Nanobody mutations at the surface of TraF

The starting design is a nanobody that lies against a largely hydrophobic face of TraF, a conjugal transfer protein from Enterobacteriaceae. All structures are modelled, and each effect on binding is a computed judgement of the predicted interface, with nothing measured.

TraF sequence: VNLKNYKLVLFMQSRCGYCQQFDPLLKRVTAQLGLDVFPYTLDGMGDVSFPDAIPATEAVIRDMWSNMRPVTPAAFLVEVNTLKTLPLLYGIVDEQTLRLRIDEGLGFANASGTGVKSKTGSEK

Starting nanobody: QVQLVESGGGSVQAGGSLRLSCAASGKTFSVLLYGWFRQAPGKEREGVAALLVLIDLTYYADSVKGRFTVSLDNAKNTVYLQMNSLKPEDTALYYCAARGSFAYITVEPESFDYWGQGTQVTVSA

Backbone model:
């Protein structure tokens, strides 16, 4: 599967215990797949896995907290040719679940790319 | 909220260039996606270009790829659409649009929360 057409955006917090458990797993899995990760920190600091995490803007923080009661970690898949974004997870998941959700996201994008972006398919 | 004001439209001969500007004001720090759309008479509004600010990714419709460039000046909160090698079929009312939420972004009009009033571009043969 061509992962060069995708980016993963991670929202995390340095003071989040779940992020500290999940972030090493995510870094390892995405490195194995060749999937670029863009980590954003909601509390202003990165962690060991993503020390250079980019501080999220106030508006991103408000979006993540006020609209959805966000749980960190949260990850989204971005398809670079269409800018389509797809939620992969809200909260910690294990490696098997993470790989499955990445595969499902890629399968959804491939199905859409082969001729069906159905009238209802964009909401998934 | 976010307010968007387009400028830079006008008339130009085929082969010419124009640069559209979209000045954003209000809660512009919240914008995650900027888009340029156009609507020609008798046609539906279509996406022309978009910029996903967070990771600096761009989208271009096939009909404009290689000729148009979208960019953002963060300091001025202004999005530009540089249009080169213009063709008569580029004639349309051009709109700037913005979106402030990240989940389920697309480059379709329904994906955008804020819209400008539009600026006319007319390309004569």
């Amino acid at each position: 599967v061509n992962l060069k057409n995708y980016k993963l955006v991670l929202f995390m917090q340095s003071r989040c215990g779940y992020c500290q458990q999940f972030d090493p797993l995510l870094k390892r899995v995405t490195a194995q797949l060749g999937l670029d990760v863009f980590p954003y920190t909601l509390d202003g600091m990165g962690d060991v896995s993503f020390p250079d995490a980019i501080p999220a803007t106030e508006a991103v923080i408000r979006d993540m907290w006020s609209n959805m009661r966000p749980v960190t970690p949260a990850a989204f898949l971005v398809e670079v040719n269409t800018l389509k974004t797809l939620p992969l997870l809200y909260g910690i998941v294990d490696e098997q679940t993470l790989r499955l959700r990445i595969d499902e996201g890629l399968g959804f994008a491939n199905a859409s790319g082969t001729g069906v972006k159905s009238k209802t398919g964009s909401e998934k | 909220q976010v307010q968007l004001v387009e400028s830079g439209g006008g008339s130009v001969q085929a082969g010419g260039s124009l640069r559209l500007s979209c000045a954003a004001s209000g809660k512009t720090f919240s914008v995650l996606l900027y888009g340029w759309f156009r609507q020609a008479p008798g046609k539906e509004r279509e996406g022309v270009a978009a910029l996903l600010v967070l990771i600096d990714l761009t989208y271009y419709a096939d009909s404009v790829k290689g000729r148009f460039t979208v960019s953002l000046d963060n300091a001025k909160n202004t999005v530009y659409l540089q249009m080169n090698s213009l063709k008569p079929e580029d004639t349309a009312l051009y709109y700037c649009a913005a979106r402030g939420s990240f989940a389920y972004i697309t480059v379709e009009p329904e994906s955008f929360d804020y819209w400008g009033q539009g600026t006319q571009v007319t390309v004569s043969a």

Residues are numbered sequentially along each chain, without an antibody numbering scheme. The nanobody's CDR1 loop meets a TraF helix around Val60. CDR2 covers target Val9, Phe38, Tyr40, Val78 and Leu83, while CDR3 hydrogen-bonds to Thr85 on a target strand. Every mutation is in the nanobody, and each trial is compared with the incumbent, the best design so far.

1. What does p.Gly100Pro do in CDR3, where the glycine only grazes target Asp63? The predicted effect is strongly negative. The model cannot place the nanobody reliably, perhaps because proline forbids a backbone shape that glycine allows.

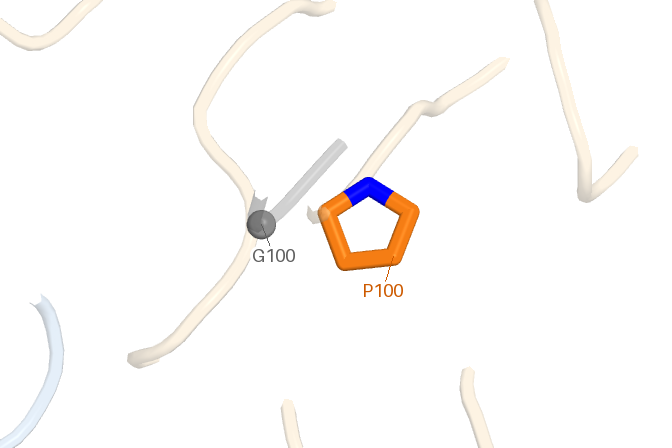
The p.Gly100Pro site, with no target residue near enough to draw; close-ups show old side chains in gray, new ones in orange and target residues in blue. These views use one predicted model apiece and draw its polar contacts as dashes; only those that persist from model to model count as bonds in the text.

2. How does p.Val53Arg fare at a CDR2 position with no steady target contact? It is expected to hurt. The arginine finds no lasting partner either. CDR1 trades target Glu58 and Val60 for Asp63 and Met64, so the cost may come from reseating the loops.

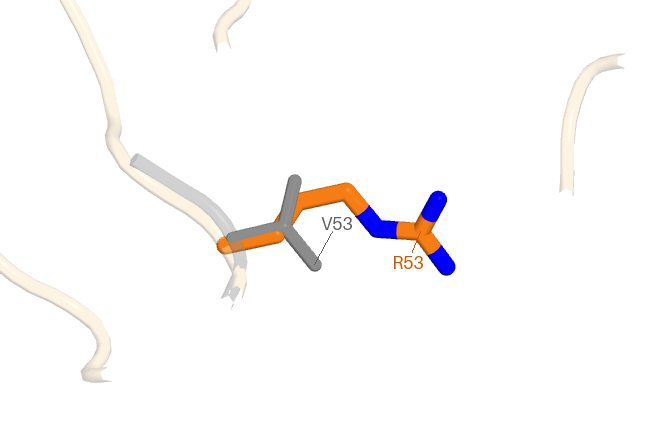
The p.Val53Arg site, with no target residue near enough to draw.

3. What follows from p.Leu57Arg, where the CDR2 leucine rests against target Val80 and Leu83? It is expected to hurt badly. No dependable binding mode emerges, probably because a charge suits these nonpolar neighbours poorly.

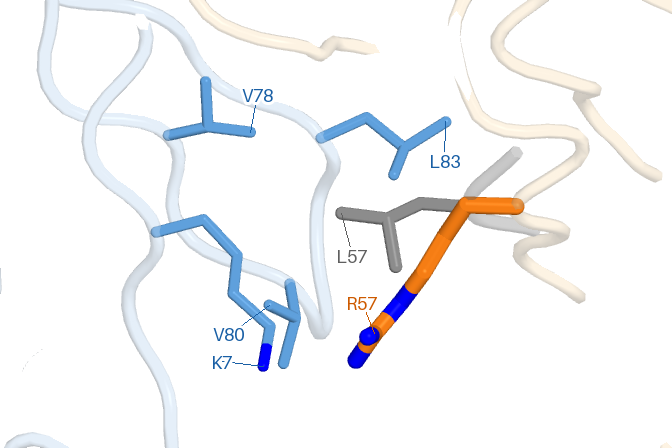
p.Leu57Arg overlaid on the incumbent's pose, with target Lys7, Val78, Val80 and Leu83.

4. What about p.Ser30Trp, p.Leu51Phe, p.Phe102Ile and p.Ile105Glu together? Ser30 and Leu51 only brush target Ala59 and Leu83, respectively. Phe102 sits among Val9, Phe11, Phe76 and Val78, and both it and Ile105 hydrogen-bond to Thr85. The predicted effect is sharply negative, and the docking becomes uncertain. Added bulk, the lost ring or the new charge could each be responsible.

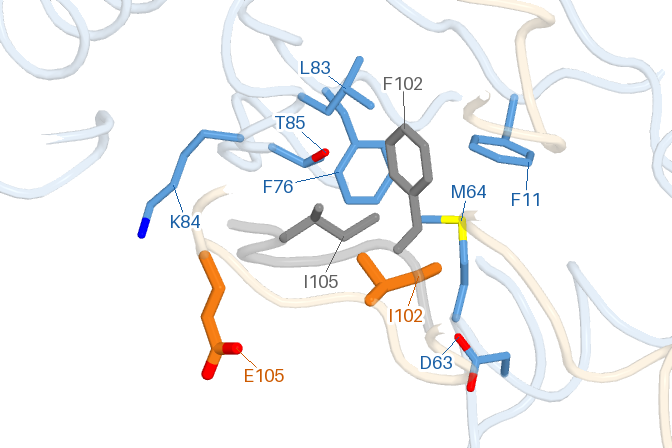
p.Phe102Ile and p.Ile105Glu, with target residues including Phe11, Met64, Phe76 and Thr85.

5. Where does p.Tyr104Ile lead, given that this CDR3 tyrosine hydrogen-bonds to target Thr85 and touches Leu86, Pro87 and Lys124? It is expected to hurt greatly. The complex has no convincing arrangement, suggesting that a branched side chain cannot replace the flat ring here.

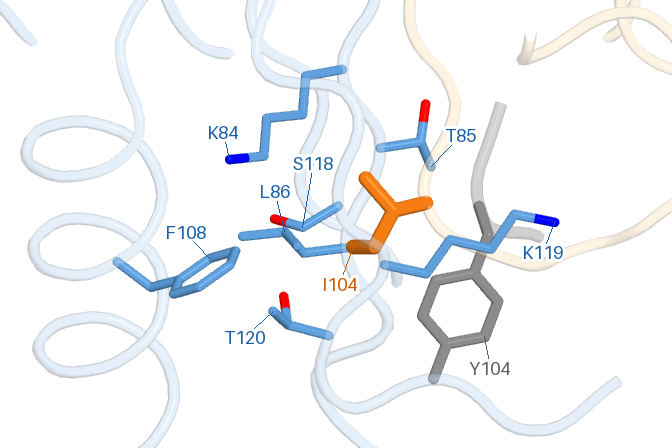
p.Tyr104Ile, with target residues including Lys84, Thr85 and Leu86.

6. What does p.Ile105Ala do where the isoleucine lies against target Thr85 and pairs with it through the backbone? The predicted effect is strongly positive, making this the incumbent. Alanine keeps those contacts. Nanobody Phe102 exchanges target Phe11 for Met64, and CDR1 releases Glu58 and Val60. A smaller side chain may let the loop settle more comfortably along the strand.

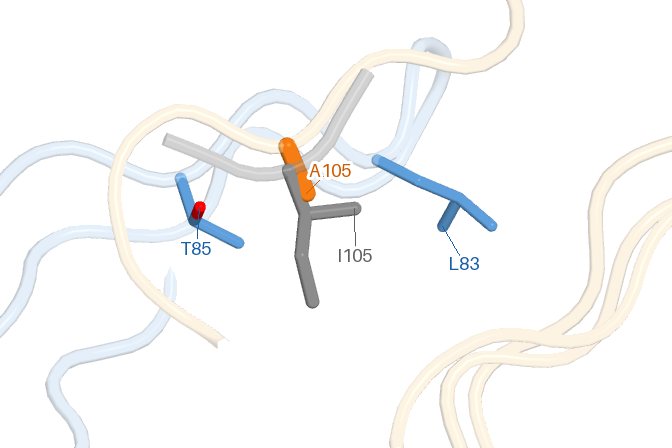
p.Ile105Ala, with target Leu83 and Thr85.

7. How does p.Ile55Leu compare, where the CDR2 isoleucine touches target Lys7, Val9, Phe38 and Val78? The predicted effect is about neutral, so the incumbent stays. Leucine retains only Val9 and Phe38, but its similar size and nonpolar character seem sufficient.

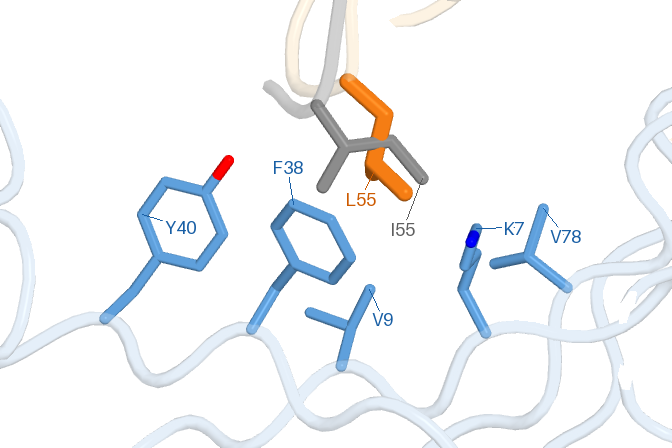
p.Ile55Leu, with target Lys7, Val9, Phe38, Tyr40 and Val78.

8. What comes of p.Val107Thr, where the CDR3 valine leans on target Leu83? It is expected to hurt. Threonine still reaches Leu83, though nanobody Leu54 loses target Phe11. The shape is similar, so the likely cost is a hydroxyl beside a hydrocarbon surface.

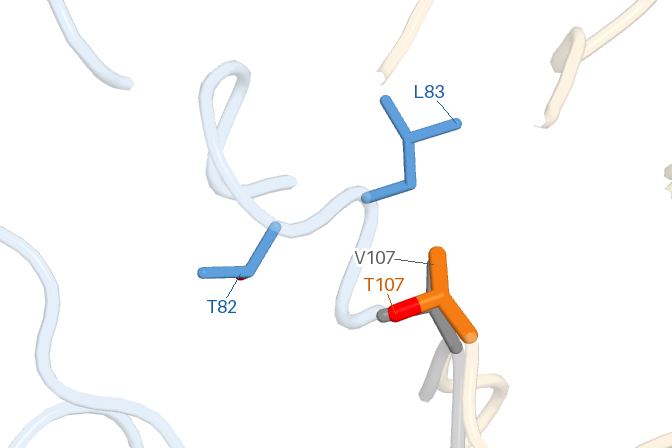
p.Val107Thr, with target Thr82 and Leu83.

9. And p.Thr106Asn next door, where the threonine just skims target Lys84? The predicted effect is negative. Asparagine makes glancing contact with Thr82, Leu83 and Lys84, which does not explain the decline.

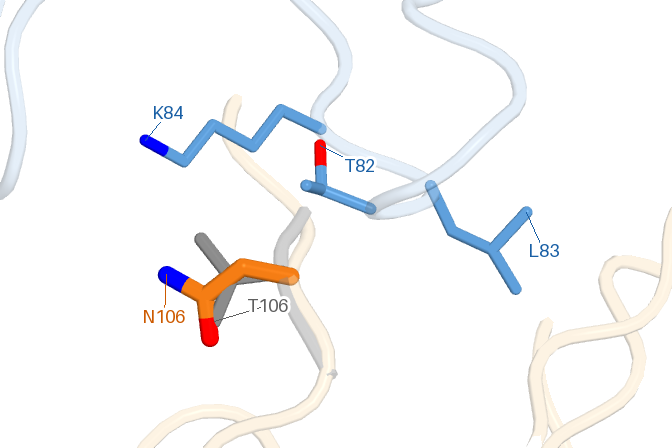
p.Thr106Asn, with target Thr82, Leu83 and Lys84.

10. What happens with p.Phe102Asp, where the phenylalanine touches target Val9, Met64, Phe76, Val78 and Thr85? It is expected to hurt severely. The model finds no trustworthy placement, plausibly because a short, charged group leaves this hydrophobic pocket unfilled and is costly to bury.

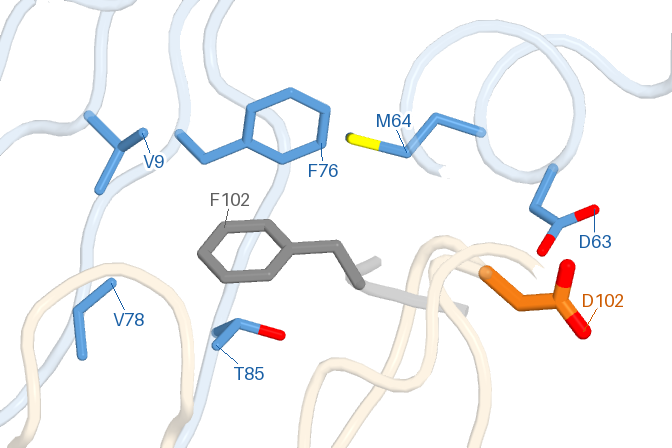
p.Phe102Asp overlaid on the incumbent's pose, with target residues including Val9, Met64, Phe76 and Val78.

11. How do p.Val31Thr, p.Leu32Ala, p.Ile55Leu and p.Ala103Ile fare together? Val31 has no steady partner, Leu32 touches target Met64, Ile55 lies by Val9 and Phe38, and Ala103 meets Pro87. The set is expected to help, and all four enter the incumbent. Ile103 spans target Met64, Phe76 and Pro87, while Leu55 touches Val9, Phe38 and Val78. Thr31 and Ala32 graze Asp63, and nanobody Ser30 gains hydrogen bonds to Asp63 and the Ala59 backbone. Fuller hydrophobic coverage and a reseated CDR1 may both contribute, but no single mutation can be credited.

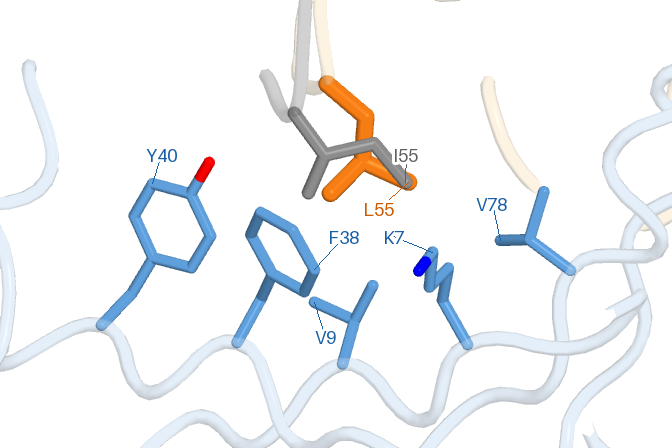
p.Ile55Leu in the combined variant, with target Lys7, Val9, Phe38, Tyr40 and Val78.

12. What does p.Leu33Tyr do where the CDR1 leucine scarcely reaches target Leu83? The predicted effect is negative. Tyrosine presses against Leu83 and hydrogen-bonds to its backbone, but nanobody Leu52 loses that residue and Ser30 loses both its hydrogen bonds. The ring seems to displace more than it adds.

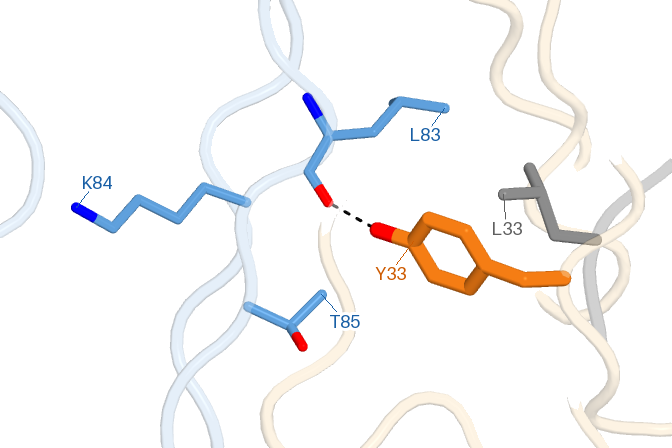
p.Leu33Tyr, with target Leu83, Lys84 and Thr85.

13. What results from p.Tyr104Ala, with the tyrosine bonded to target Thr85 and lying over Leu86 and Pro87? It is expected to hurt. One hydrogen bond to Thr85 survives, but the backbone pairing and both ring contacts disappear, and nanobody Ile103 loses Pro87. Together with the isoleucine result, this suggests the ring steadies CDR3 on the strand.

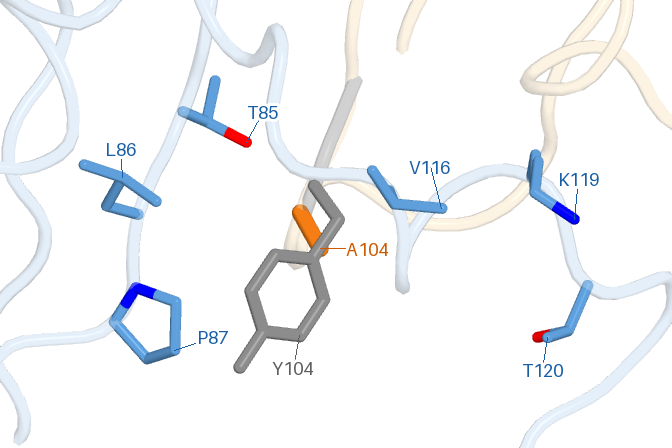
p.Tyr104Ala, with target residues including Thr85, Leu86 and Pro87.

14. What about p.Leu52Thr, where the CDR2 leucine bridges target Val78, Leu83 and Thr85? The predicted effect is strongly negative. Threonine reaches only Leu83 and is probably too short and polar to fill the space.

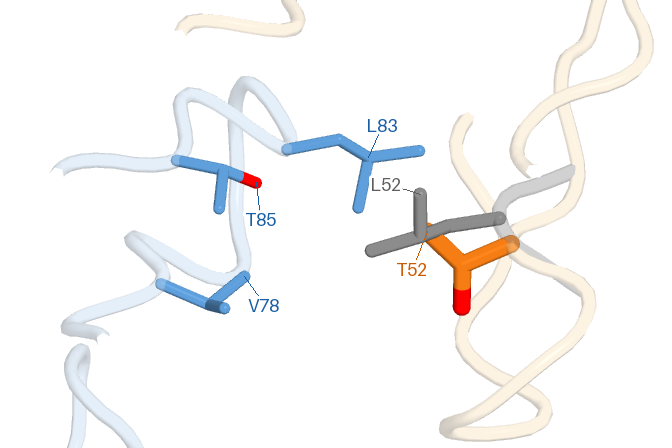
p.Leu52Thr, with target Val78, Leu83 and Thr85.

15. How does p.Val53Arg fare on the present incumbent, whose valine still lacks a steady partner? This time it is expected to help, and it is carried forward. Arginine lies against target Ala59 and forms a salt bridge with Asp63. Nanobody Ser30 gives up its hydrogen bonds, while Phe29 gains one to target Arg62 and Ala32 settles against Asp63. The mutations adopted since trial 2, perhaps including the smaller residue 32, appear to give arginine access to the helix.

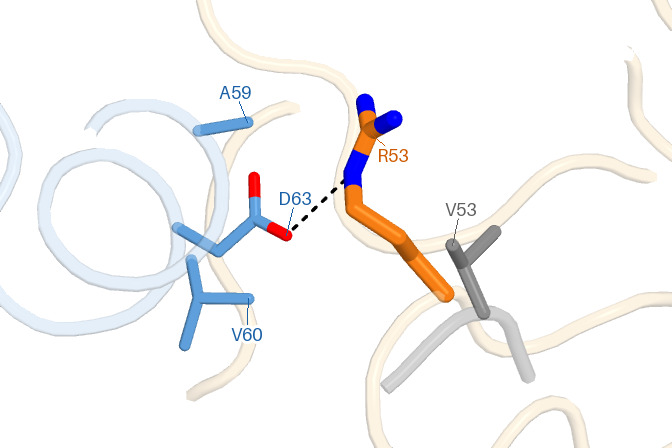
p.Val53Arg, with target Ala59, Val60 and Asp63.

16. What do p.Tyr59His, p.Ser101Gln, p.Phe102Leu and p.Val107Ala do together? Tyr59 and Val107 touch target Leu83, Ser101 brushes Asp63, and Phe102 contacts Asp63, Met64, Phe76, Val78 and Thr85. The predicted effect is negative. His59 and Ala107 gain hydrogen bonds to the backbones of target Asn81 and Thr82, respectively, and Gln101 grazes Ser66. However, Ala107 loses Leu83, and Leu102 keeps only Met64 and Thr85. Lost hydrophobic contact may outweigh the new bonds, though the individual effects cannot be separated.

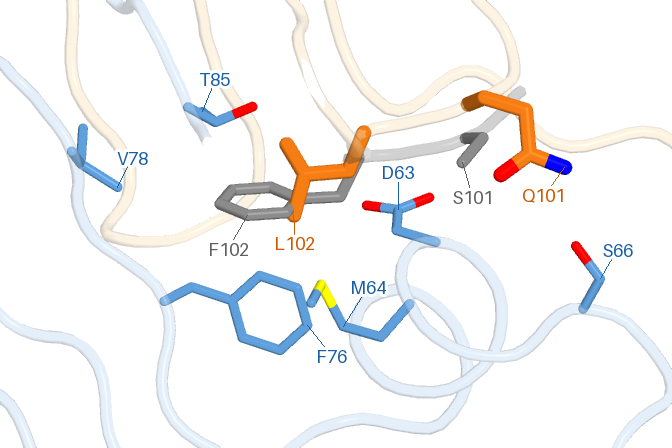
p.Phe102Leu and p.Ser101Gln, with target residues including Asp63, Met64, Ser66 and Phe76.

17. What follows from p.Ala32His, where the alanine touches target Asp63 and hydrogen-bonds to it through the backbone? It is expected to hurt considerably. Histidine meets Met64 instead, nanobody Phe29 and Ser30 lose target Arg62, and Arg53 loses Ala59. The ring probably pushes CDR1 out of its close fit with the helix.

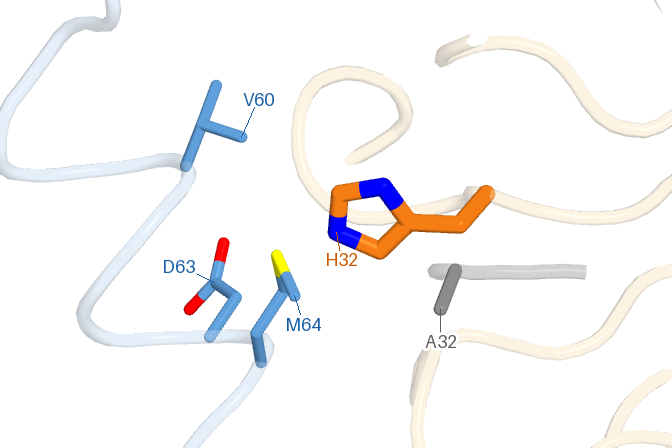
p.Ala32His, with target Val60, Asp63 and Met64.

The best design overall comes from trial 15 and carries p.Val31Thr, p.Leu32Ala, p.Val53Arg, p.Ile55Leu, p.Ala103Ile and p.Ile105Ala. Its interface is modelled with confidence, and its predicted binding is far better than the starting design's.

Final nanobody: QVQLVESGGGSVQAGGSLRLSCAASGKTFSTALYGWFRQAPGKEREGVAALLRLLDLTYYADSVKGRFTVSLDNAKNTVYLQMNSLKPEDTALYYCAARGSFIYATVEPESFDYWGQGTQVTVSA

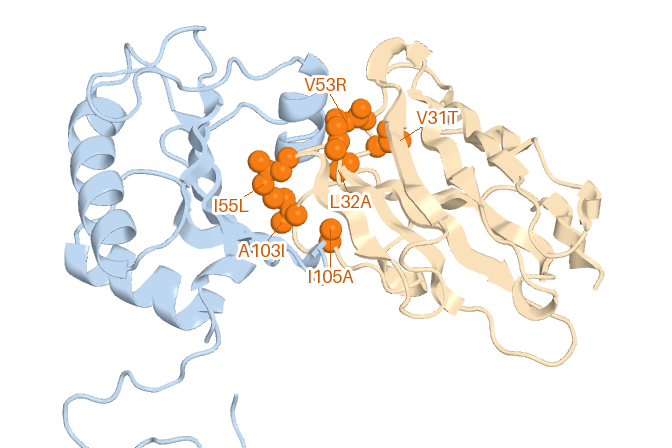
The final complex, with TraF in pale blue, the nanobody in pale orange and side chains that differ from the start as orange spheres.

For this face of TraF, the predictions favor hydrophobic coverage anchored by backbone pairing with target Thr85. In CDR3, that means Phe102 in the pocket by target Met64, Phe76 and Val78, Tyr104 over Leu86 and Pro87, and a small residue at 105. Ile103 extends the coverage, although it is tested only in combination. Nonpolar side chains at nanobody positions 52, 57 and 107 suit the patch around target Leu83, and either leucine or isoleucine serves at 55. At the helix, the predictions favor a compact Ala32 and an Arg53 that pairs with target Asp63, provided the surrounding loops let it reach.

They disfavor charged or polar replacements on the hydrophobic patches, loss of the rings at nanobody positions 102 and 104, proline at 100, asparagine at 106, and rings at 32 or 33, where new contacts come at the expense of established ones.